Substitutions in an antibody Fv against a UPF0033 domain-containing protein

The starting design was an antibody Fv modelled across a patch of helices and neighbouring loops on a UPF0033 domain-containing protein. All structures and binding effects described here were computed, not measured.

Target sequence: MIEADEVLDVSGMVCPMPIFRVKHALSKMEAGKILKVIATDLGTKKDIPAWVKHNGDELLGMNEEGSKFIYLIKTRRKI

Starting design: VH: EVQLLESGGGLVQPGGSLRLSCAASGFTFSEDEMSWVRQAPGKGLEWVSSIDGDDGSTYYADSVKGRFTISRDNSKNTLYLQMNSLRAEDTAVYYCARIYIDLKTNTFEQHVWGQGTTVTVSS VL: QAVLTQPASLSASPGASASLTCTLRSGSNVGLYSIYWYQQKPGSPPQYLLRYHSNGYKQQGSGVPSRFSGSKDASANAGILLISGLQSEDEADYYCMILDALHLVFGGGTKLTVL

Backbone model:
């Protein structure tokens, strides 16, 4: 079980709000930290992996827990 | 009053280069997602490129990737589009646009477009 | 690769209603997207009208009359812009747009004529 450094809950938000929230949260995190994202919008299953790849971060995992989608993202941003 | 004003358009030969500028006033430029959208004569709107306000991430349409570069200078409140290796199909009016979701309110979106600057690529 | 398709033209009478469609042509479901609508008059840049995702998530653009409204037709996989009480100044080009993985995708536009 991977422990996250930060948790972002975007439950109830719909496209495109979850991605903008994820981007904002990651922009404030040090490199090598892990963000756990909790979402309910089905569109995030397409959008989050695409964004993580574009941004150069690492998607460590994606799980479904009940009606929620759980993403673990490791930031690789360097100065 | 929020205003966007494009400049730098003109006539250029195929293979040439141009740099477009978009001067912004009336808002905090450094936090906004900004876009370039073009419209060929008699055609519809086509997204070209965007730059994010939070982390400076850049995005490009496949048709311009590798040839165009979006950038900004927050100290001058100015957005740029460097266009290299221009082709006839790049002929269009180029609009600067503030097309984003306001993260602070979640309920208000401001979509502001400039007047456009014309790029003509012709031998 | 999301693609939005709009009919090239539409005509309607003053006082009537016009229903402008924006069809998503891919494996994607229109229900997953917020649909943005813009109006463009000749010689002018586009102007934002409204956004519609659902009745619980929508926004009217500043100064946009309430006779403009958004909806979706799930069976047609389409976004809808409804303009009621058509006026002559509503004659314009109308574009739909979605954000697909942070790329902006525009429809081809519909020229609305008010006769």
């Amino acid at each position: 079980m991977i422990e996250a450094d930060e948790v972002l809950d975007v439950s109830g938000m719909v496209c495109p709000m979850p991605i903008f929230r994820v981007k904002h949260a990651l922009s404030k995190m040090e490199a090598g930290k892990i963000l756990k994202v909790i979402a309910t919008d089905l569109g995030t299953k397409k959008d989050i992996p695409a964004w993580v790849k574009h941004n150069g971060d690492e998607l460590l995992g994606m799980n479904e827990e009940g009606s929620k989608f759980i993403y673990l993202i490791k930031t690789r941003r360097k100065i | 009053e929020v205003q966007l004003l494009e400049s730098g358009g003109g006539l250029v030969q195929p293979g040439g280069s141009l740099r477009l500028s978009c001067a912004a006033s009336g808002f905090t430029f450094s936090e906004d997602e900004m876009s370039w959208v073009r419209q060929a004569p008699g055609k519809g709107l086509e997204w070209v490129s965007s730059i994010d306000g939070d982390d400076g991430s850049t995005y490009y349409a496949d048709s311009v990737k590798g040839r165009f570069t979006i950038s900004r200078d927050n100290s001058k409140n100015t957005l740029y589009l460097q266009m290299n290796s221009l082709r006839a199909e790049d002929t269009a009016v180029y609009y600067c646009a503030r097309i984003y979701i306001d993260l602070k309110t979640n309920t208000f979106e401001q979509h502001v477009w400039g007047q456009g600057t014309t790029v003509t690529v012709s031998s | 690769q999301a693609v939005l398709t709009q009919p090239a033209s539409l005509s309607a009478s003053p006082g009537a209603s016009a229903s402008l469609t924006c069809t998503l042509r891919s494996g994607s479901n229109v229900g997953l997207y917020s649909i943005y609508w813009y109006q463009q008059k000749p010689g002018s840049p586009p102007q934002y009208l409204l956004r519609y995702h659902s009745n619980g998530y929508k926004q009217q653009g500043s100064g946009v009359p309430s006779r403009f409204s958004g909806s979706k037709d799930a069976s047609a996989n389409a976004g809808i812009l409804l303009i009621s009480g058509l006026q002559s100044e509503d004659e314009a080009d109308y574009y739909c747009m979605i954000l697909d993985a942070l790329h902006l995708v525009f429809g081809g536009g519909t020229k609305l004529t008010v006769l």

Binder residues carry H: for the heavy chain or L: for the light, and target residues have no prefix. Numbering runs sequentially along each chain rather than by an antibody scheme.

On the heavy side, H:E33 and H:D52 formed salt bridges with K23, H:D54 hydrogen-bonded to H24, and H:Y59 lay against W51 and H54. In CDR-H3, H:I101 and H:L103 together covered P16, M17, F20 and H24. The light chain met the target loop at V14 and C15, while CDR-L3 brought two leucines to F20 and its neighbours and paired L:D100 with K46. Each round was built on, and compared with, the best design so far, called the parent.

Round 1 tried L:L99->N, and the predicted result was a loss of binding. This CDR-L3 leucine had rested on P16 and F20. The variant could not be placed reliably on the target, so its contacts were unknown, but an amide probably made a poor partner for two nonpolar rings. The leucine stayed.

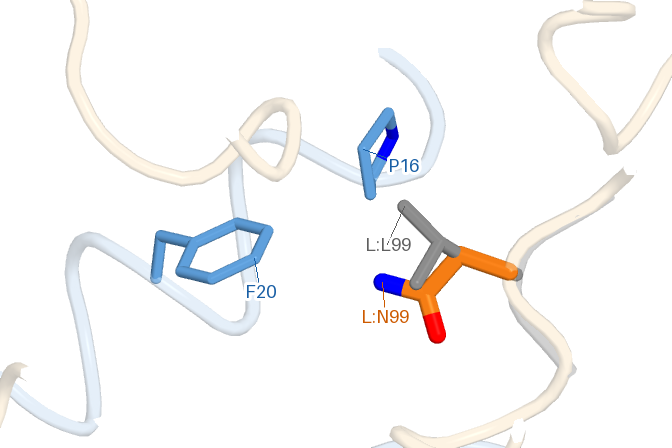
L:L99->N is laid onto the parent's pose, with the old side chain gray, the new one orange, and target P16 and F20 blue. Only one of the repeated predictions is pictured each time, with dashes for its possible hydrogen bonds; the description keeps to bonds found in a majority of the models.

In round 2 the binder was altered by L:L102->N, and its predicted grip loosened. This leucine, also in CDR-L3, had touched I19, F20 and W51. Again no dependable pose emerged, though asparagine would presumably have paid to shed its water in such greasy surroundings and gained little back. The parent was kept.

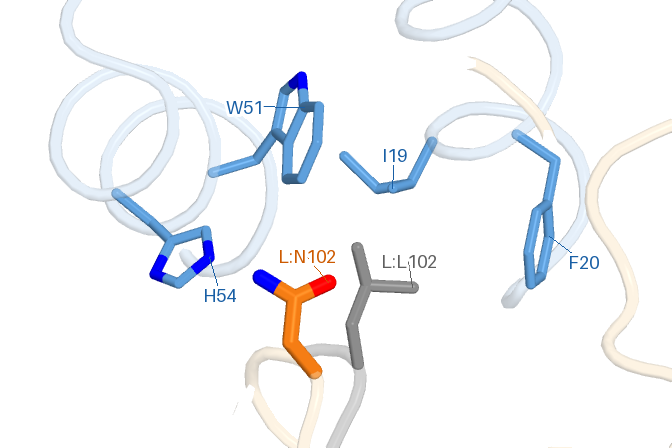
L:L102->N is overlaid on the parent's pose beside target I19, F20, W51 and H54.

The computed outcome for L:A101->V in round 3 was a gain. The CDR-L3 alanine had only grazed D47 and A50, whereas valine settled against I19 and W51. Its two extra methyl groups seemed to fill hydrophobic space well enough to outweigh the packing lost between L:L102 and I19 and between H:D52 and K23. This variant became the parent.

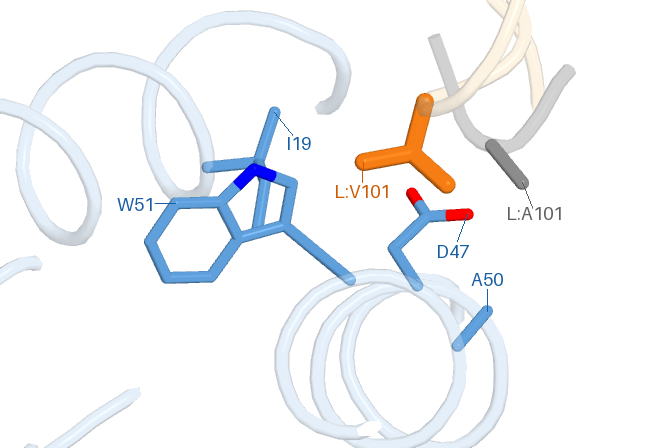
L:A101->V is shown with target I19, D47, A50 and W51.

In the presence of H:E33->Y and H:D54->S, in round 4, modelled binding appeared enhanced. The CDR-H1 position traded its salt bridge with K23 for aromatic packing on F20. In CDR-H2, the aspartate had hydrogen-bonded to H24 and leaned on H24 and S27, while serine merely brushed S27. K23 remained well attended, gaining a salt bridge from H:D55, a hydrogen bond from H:S57 and renewed packing from H:D52. Neither substitution could be credited alone, and both were carried forward.

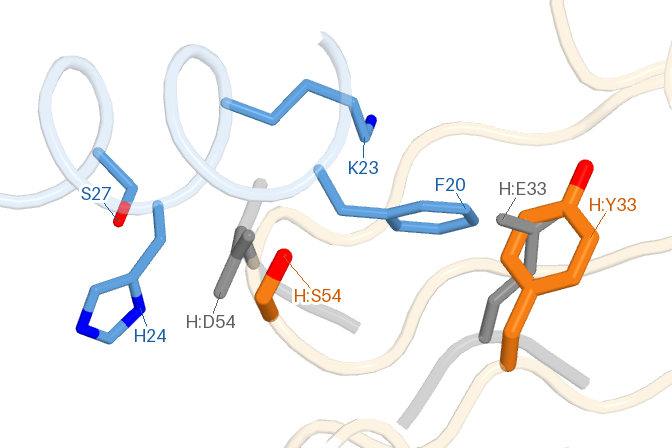
H:E33->Y and H:D54->S are shown with target F20, K23, H24 and S27.

With L:H53->V, in round 5, the binder was predicted to hold the target less firmly. Both side chains at this CDR-L2 position touched V14, and H:F108 even gained contact with M17, so the contacts did not explain the loss. Histidine was retained.

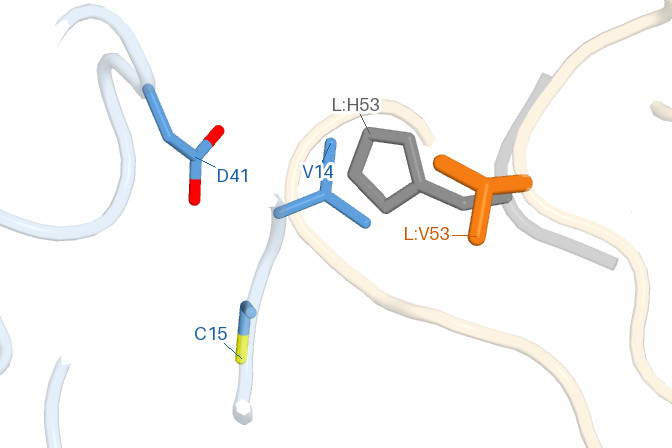
L:H53->V is shown near target V14, C15 and D41.

Following H:S54->D and H:L103->F in round 6, the complex showed improved predicted binding. The restored aspartate recovered its hydrogen bond and packing with H24. In CDR-H3, leucine had lain against R21 and H24, and phenylalanine now lay against F20 and R21. A broad ring plausibly suited both an aromatic neighbour and the long arginine side chain, though its contribution could not be separated from the aspartate's. Both went into the new parent.

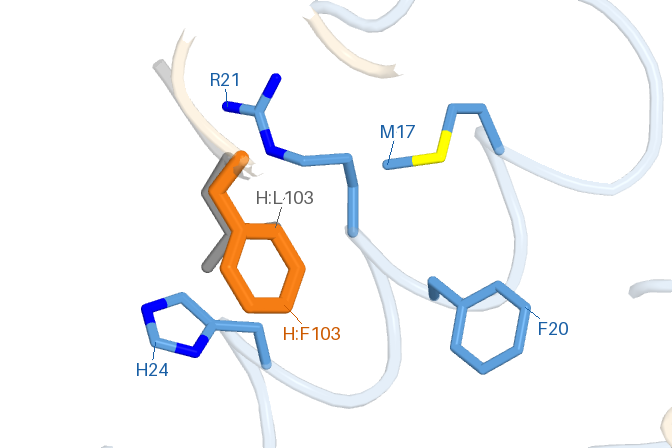
H:L103->F is shown with target M17, F20, R21 and H24.

When the binder took on L:H103->T in round 7, the computed result was a loss of binding. Neither residue at this CDR-L3 position kept any lasting contact with the target. An effect on the loop's shape was possible, but the contacts offered no reason, and the substitution was dropped.

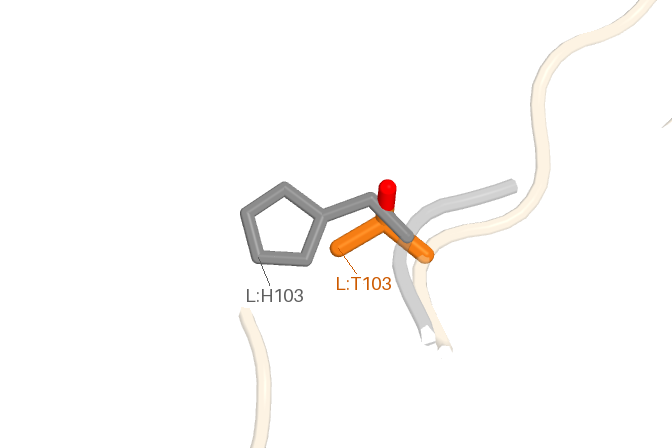
L:H103->T is shown with no target residue near enough to draw.

Round 8 altered the binder by L:S34->K, which loosened its modelled grip. The CDR-L1 serine had hydrogen-bonded to the backbone of C15, and lysine instead lay along V14 and P16. Giving up that bond while bringing a charge beside nonpolar residues was probably a poor exchange. The parent stood.

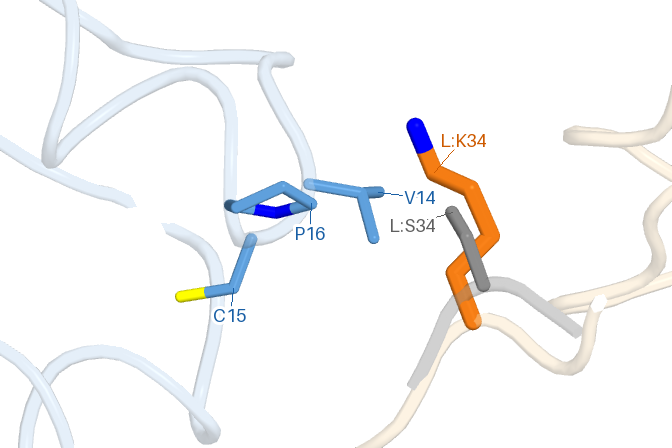
L:S34->K is shown beside target V14, C15 and P16.

For H:D52->M in round 9, the predicted outcome against the parent was a loss. Methionine kept this CDR-H2 position against K23 and also reached F20, but could not form the aspartate's salt bridge. H:D54 left H24 to pair with K23, and H:Y59 lost its hydrogen bond to that lysine. The added packing, including some from L:L99 and L:V101, apparently did not repay the disturbed polar network, and aspartate stayed.

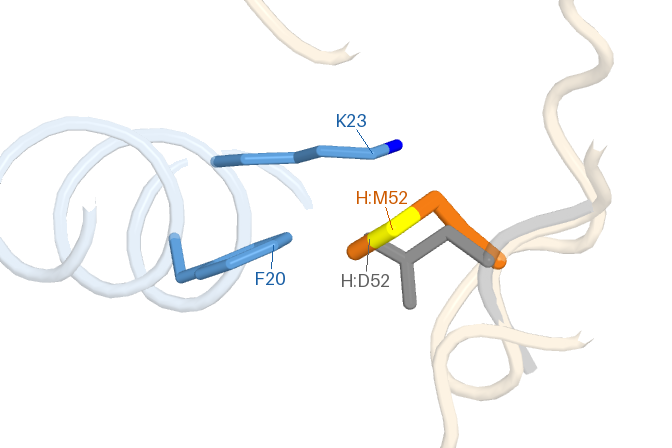
H:D52->M is shown with target F20 and K23.

With H:H111->T and L:S28->D present in round 10, computed binding appeared essentially unaffected. Neither position, in CDR-H3 and CDR-L1 respectively, engaged the target consistently before or after, which fitted the neutral result. The pair was not carried forward.

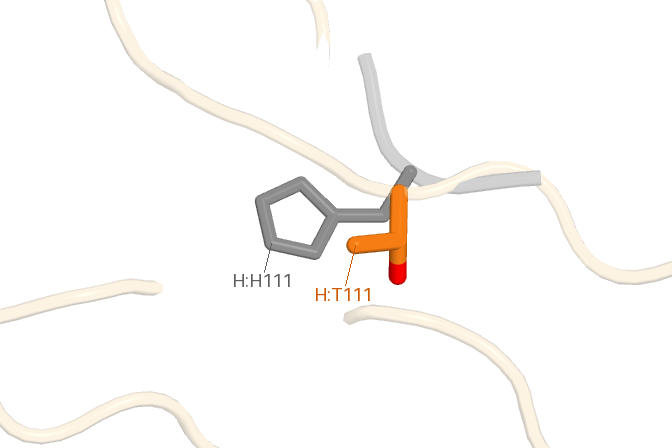
H:H111->T is shown with no target residue within drawing range.

With L:Y36->E, in round 11, the binder held the target about as firmly in the model. The CDR-L1 tyrosine had only skimmed P16, and glutamate made no lasting contact, while L:Y57 picked up packing and a backbone hydrogen bond at G12. The ring may have contributed little, or the new contacts may have offset its removal. The parent was unchanged.

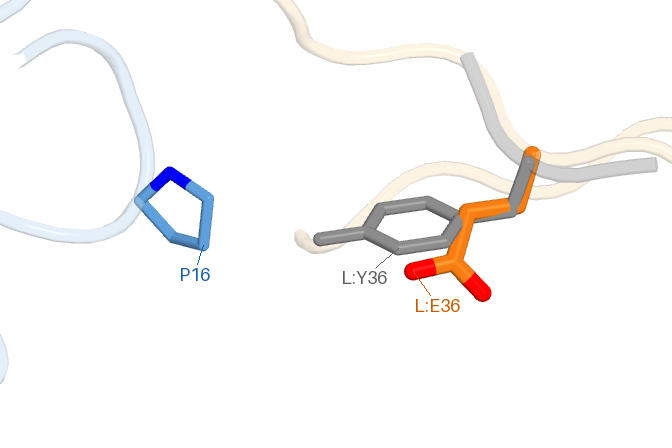
L:Y36->E is shown near target P16.

Following H:Y33->H in round 12, the complex showed impaired predicted binding. Histidine still sat on F20, so the contacts alone did not account for the difference. A smaller, more polar ring may simply have covered that phenylalanine less well. Tyrosine was kept.

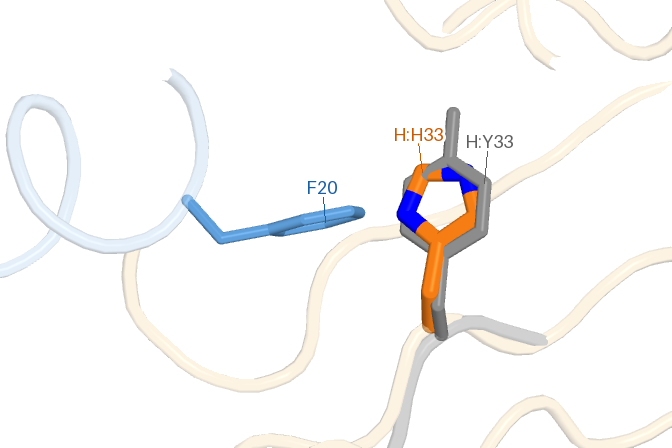
H:Y33->H is shown against target F20.

Round 13 combined L:L32->W and L:S34->Y, and the predicted result was no real change in binding. Within CDR-L1, leucine had touched L42 and G43, and tryptophan touched G43 and K46. Tyrosine exchanged the serine's bond to the C15 backbone for packing on V14. Elsewhere, H:F108 reached M17 and L:Y57 engaged G12. The serine's bond thus seemed replaceable in this company, although one substitution might have masked the other. Neither was adopted.

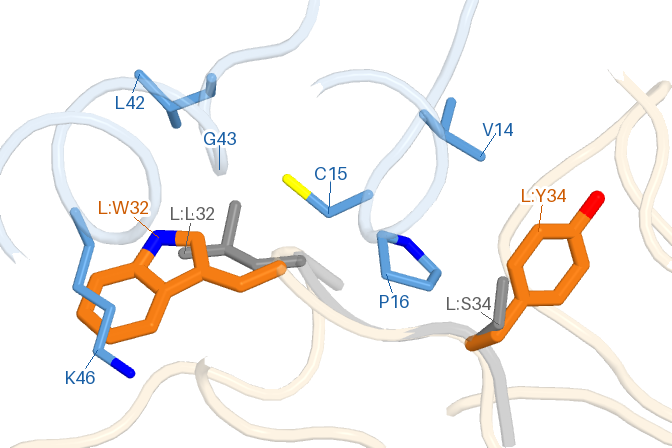
L:L32->W and L:S34->Y are shown with target V14, C15, P16, L42, G43 and K46.

In round 14 the binder was altered by H:D52->E, and its predicted grip loosened sharply. Glutamate preserved both the packing and the salt bridge with K23, and H:D54, H:F108 and L:L99 all gained contacts, so nothing there explained so large a fall. Taken with the methionine result, it suggested that this site had little tolerance for a side chain longer than aspartate. The parent was retained.

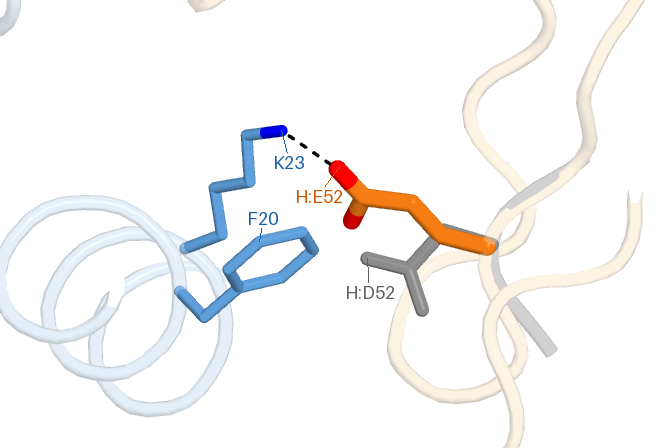
H:D52->E is shown with target F20 and K23.

The computed outcome for H:T105->N in round 15, relative to the parent, was a gain. Neither side chain at this CDR-H3 position held on to the target itself. Elsewhere, H:D52 and L:L99 gained packing on F20, while H:N106 lost its contact with M17. The benefit was presumably indirect, perhaps through the way the loop settled. This variant became the parent.

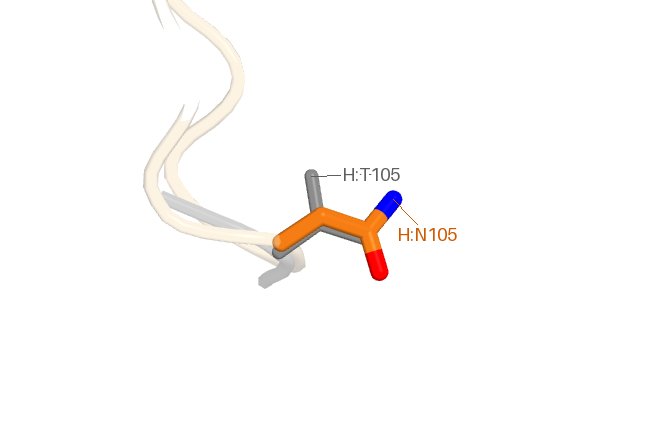
H:T105->N is shown with no target residue close enough to include.

In the presence of H:I101->V and L:D100->W, in round 16, modelled binding appeared diminished. Valine kept the CDR-H3 isoleucine's contacts with M17 and F20. In CDR-L3, tryptophan lay against K46 where aspartate had formed a salt bridge, and L:Y33 lost its hydrogen bond to the same lysine. Depriving K46 of polar partners was a plausible cause, but the smaller valine could also have contributed. Both were discarded.

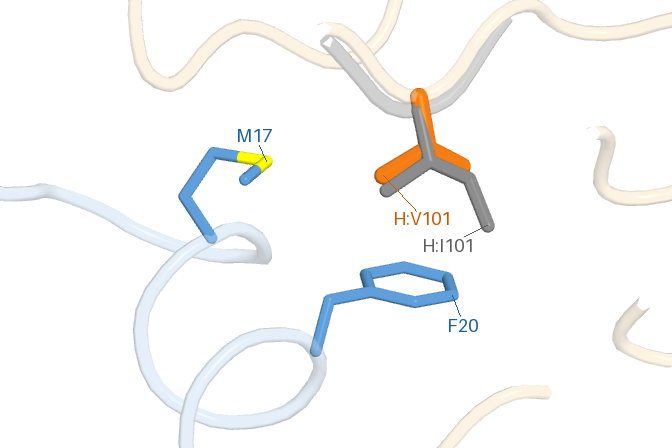
H:I101->V is shown with target M17 and F20.

With L:D100->G, in round 17, the binder was predicted to hold the target less firmly. Glycine removed the aspartate's close approach to the like-charged D47, but also its salt bridge with K46. Packing shifted in the heavy chain too, with losses at H:D52 and H:I101 and gains at H:S57, H:N106 and H:F108. The salt bridge seemed worth more than the repulsion cost, though glycine might also have made the loop floppier. Aspartate remained.

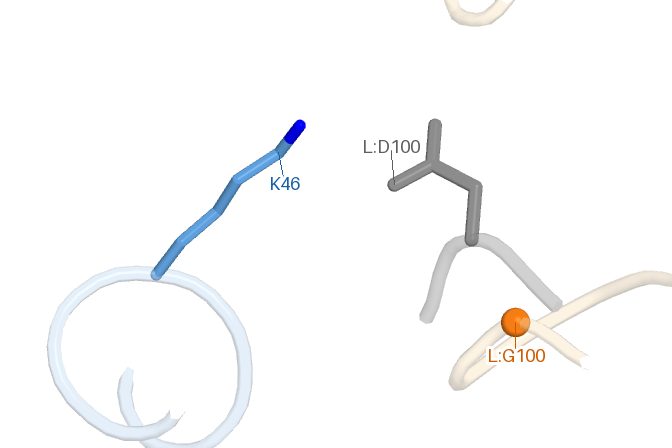
L:D100->G is shown beside target K46.

The best design overall came from round 15 and was predicted to bind far better than the start. It carried H:E33->Y, H:L103->F, H:T105->N and L:A101->V, with H:D54 back as it began.

Final design: VH: EVQLLESGGGLVQPGGSLRLSCAASGFTFSEDYMSWVRQAPGKGLEWVSSIDGDDGSTYYADSVKGRFTISRDNSKNTLYLQMNSLRAEDTAVYYCARIYIDFKNNTFEQHVWGQGTTVTVSS VL: QAVLTQPASLSASPGASASLTCTLRSGSNVGLYSIYWYQQKPGSPPQYLLRYHSNGYKQQGSGVPSRFSGSKDASANAGILLISGLQSEDEADYYCMILDVLHLVFGGGTKLTVL

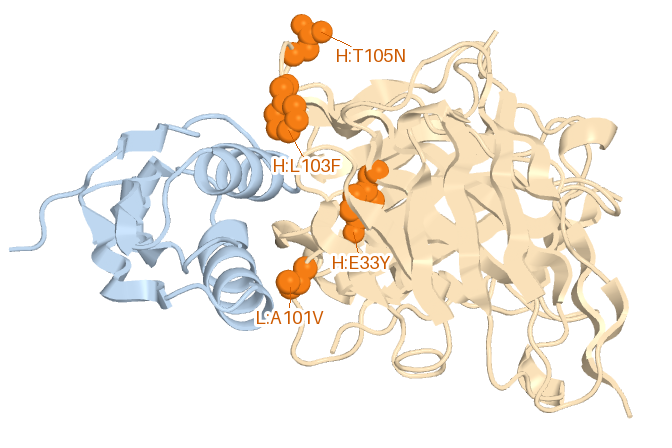
The whole final complex is shown with the target pale blue, the binder pale orange, and the side chains that differ from the start as orange spheres.

The predictions favored a binder that surrounded target F20 and its neighbours P16, M17 and W51 with aromatic and aliphatic side chains. In the confidently modelled final complex, H:Y33, H:F103 and H:F108 supplied the rings, H:I101, L:L99 and L:L102 supplied aliphatic surface, and L:V101 fitted against A50 and W51. The valine was favored on its own, whereas H:Y33 and H:F103 each arrived with a second substitution.

Around that core, they favored short acids and hydrogen-bonding partners for the target's polar residues: H:D52, H:D55, H:S57 and H:Y59 for K23, H:D54 for H24, H:N106 for R21, and L:D100 and L:Y33 for K46. They also preferred L:H53 to valine and, away from direct contact, L:H103 and H:N105 to threonine, for reasons that remained unclear. They argued against asparagine in place of L:L99 or L:L102, lysine at L:S34, histidine at H:Y33 and removal of the acid at L:D100. Above all they disfavored lengthening H:D52, where even glutamate, with the same charge and the same salt bridge, brought a large predicted loss.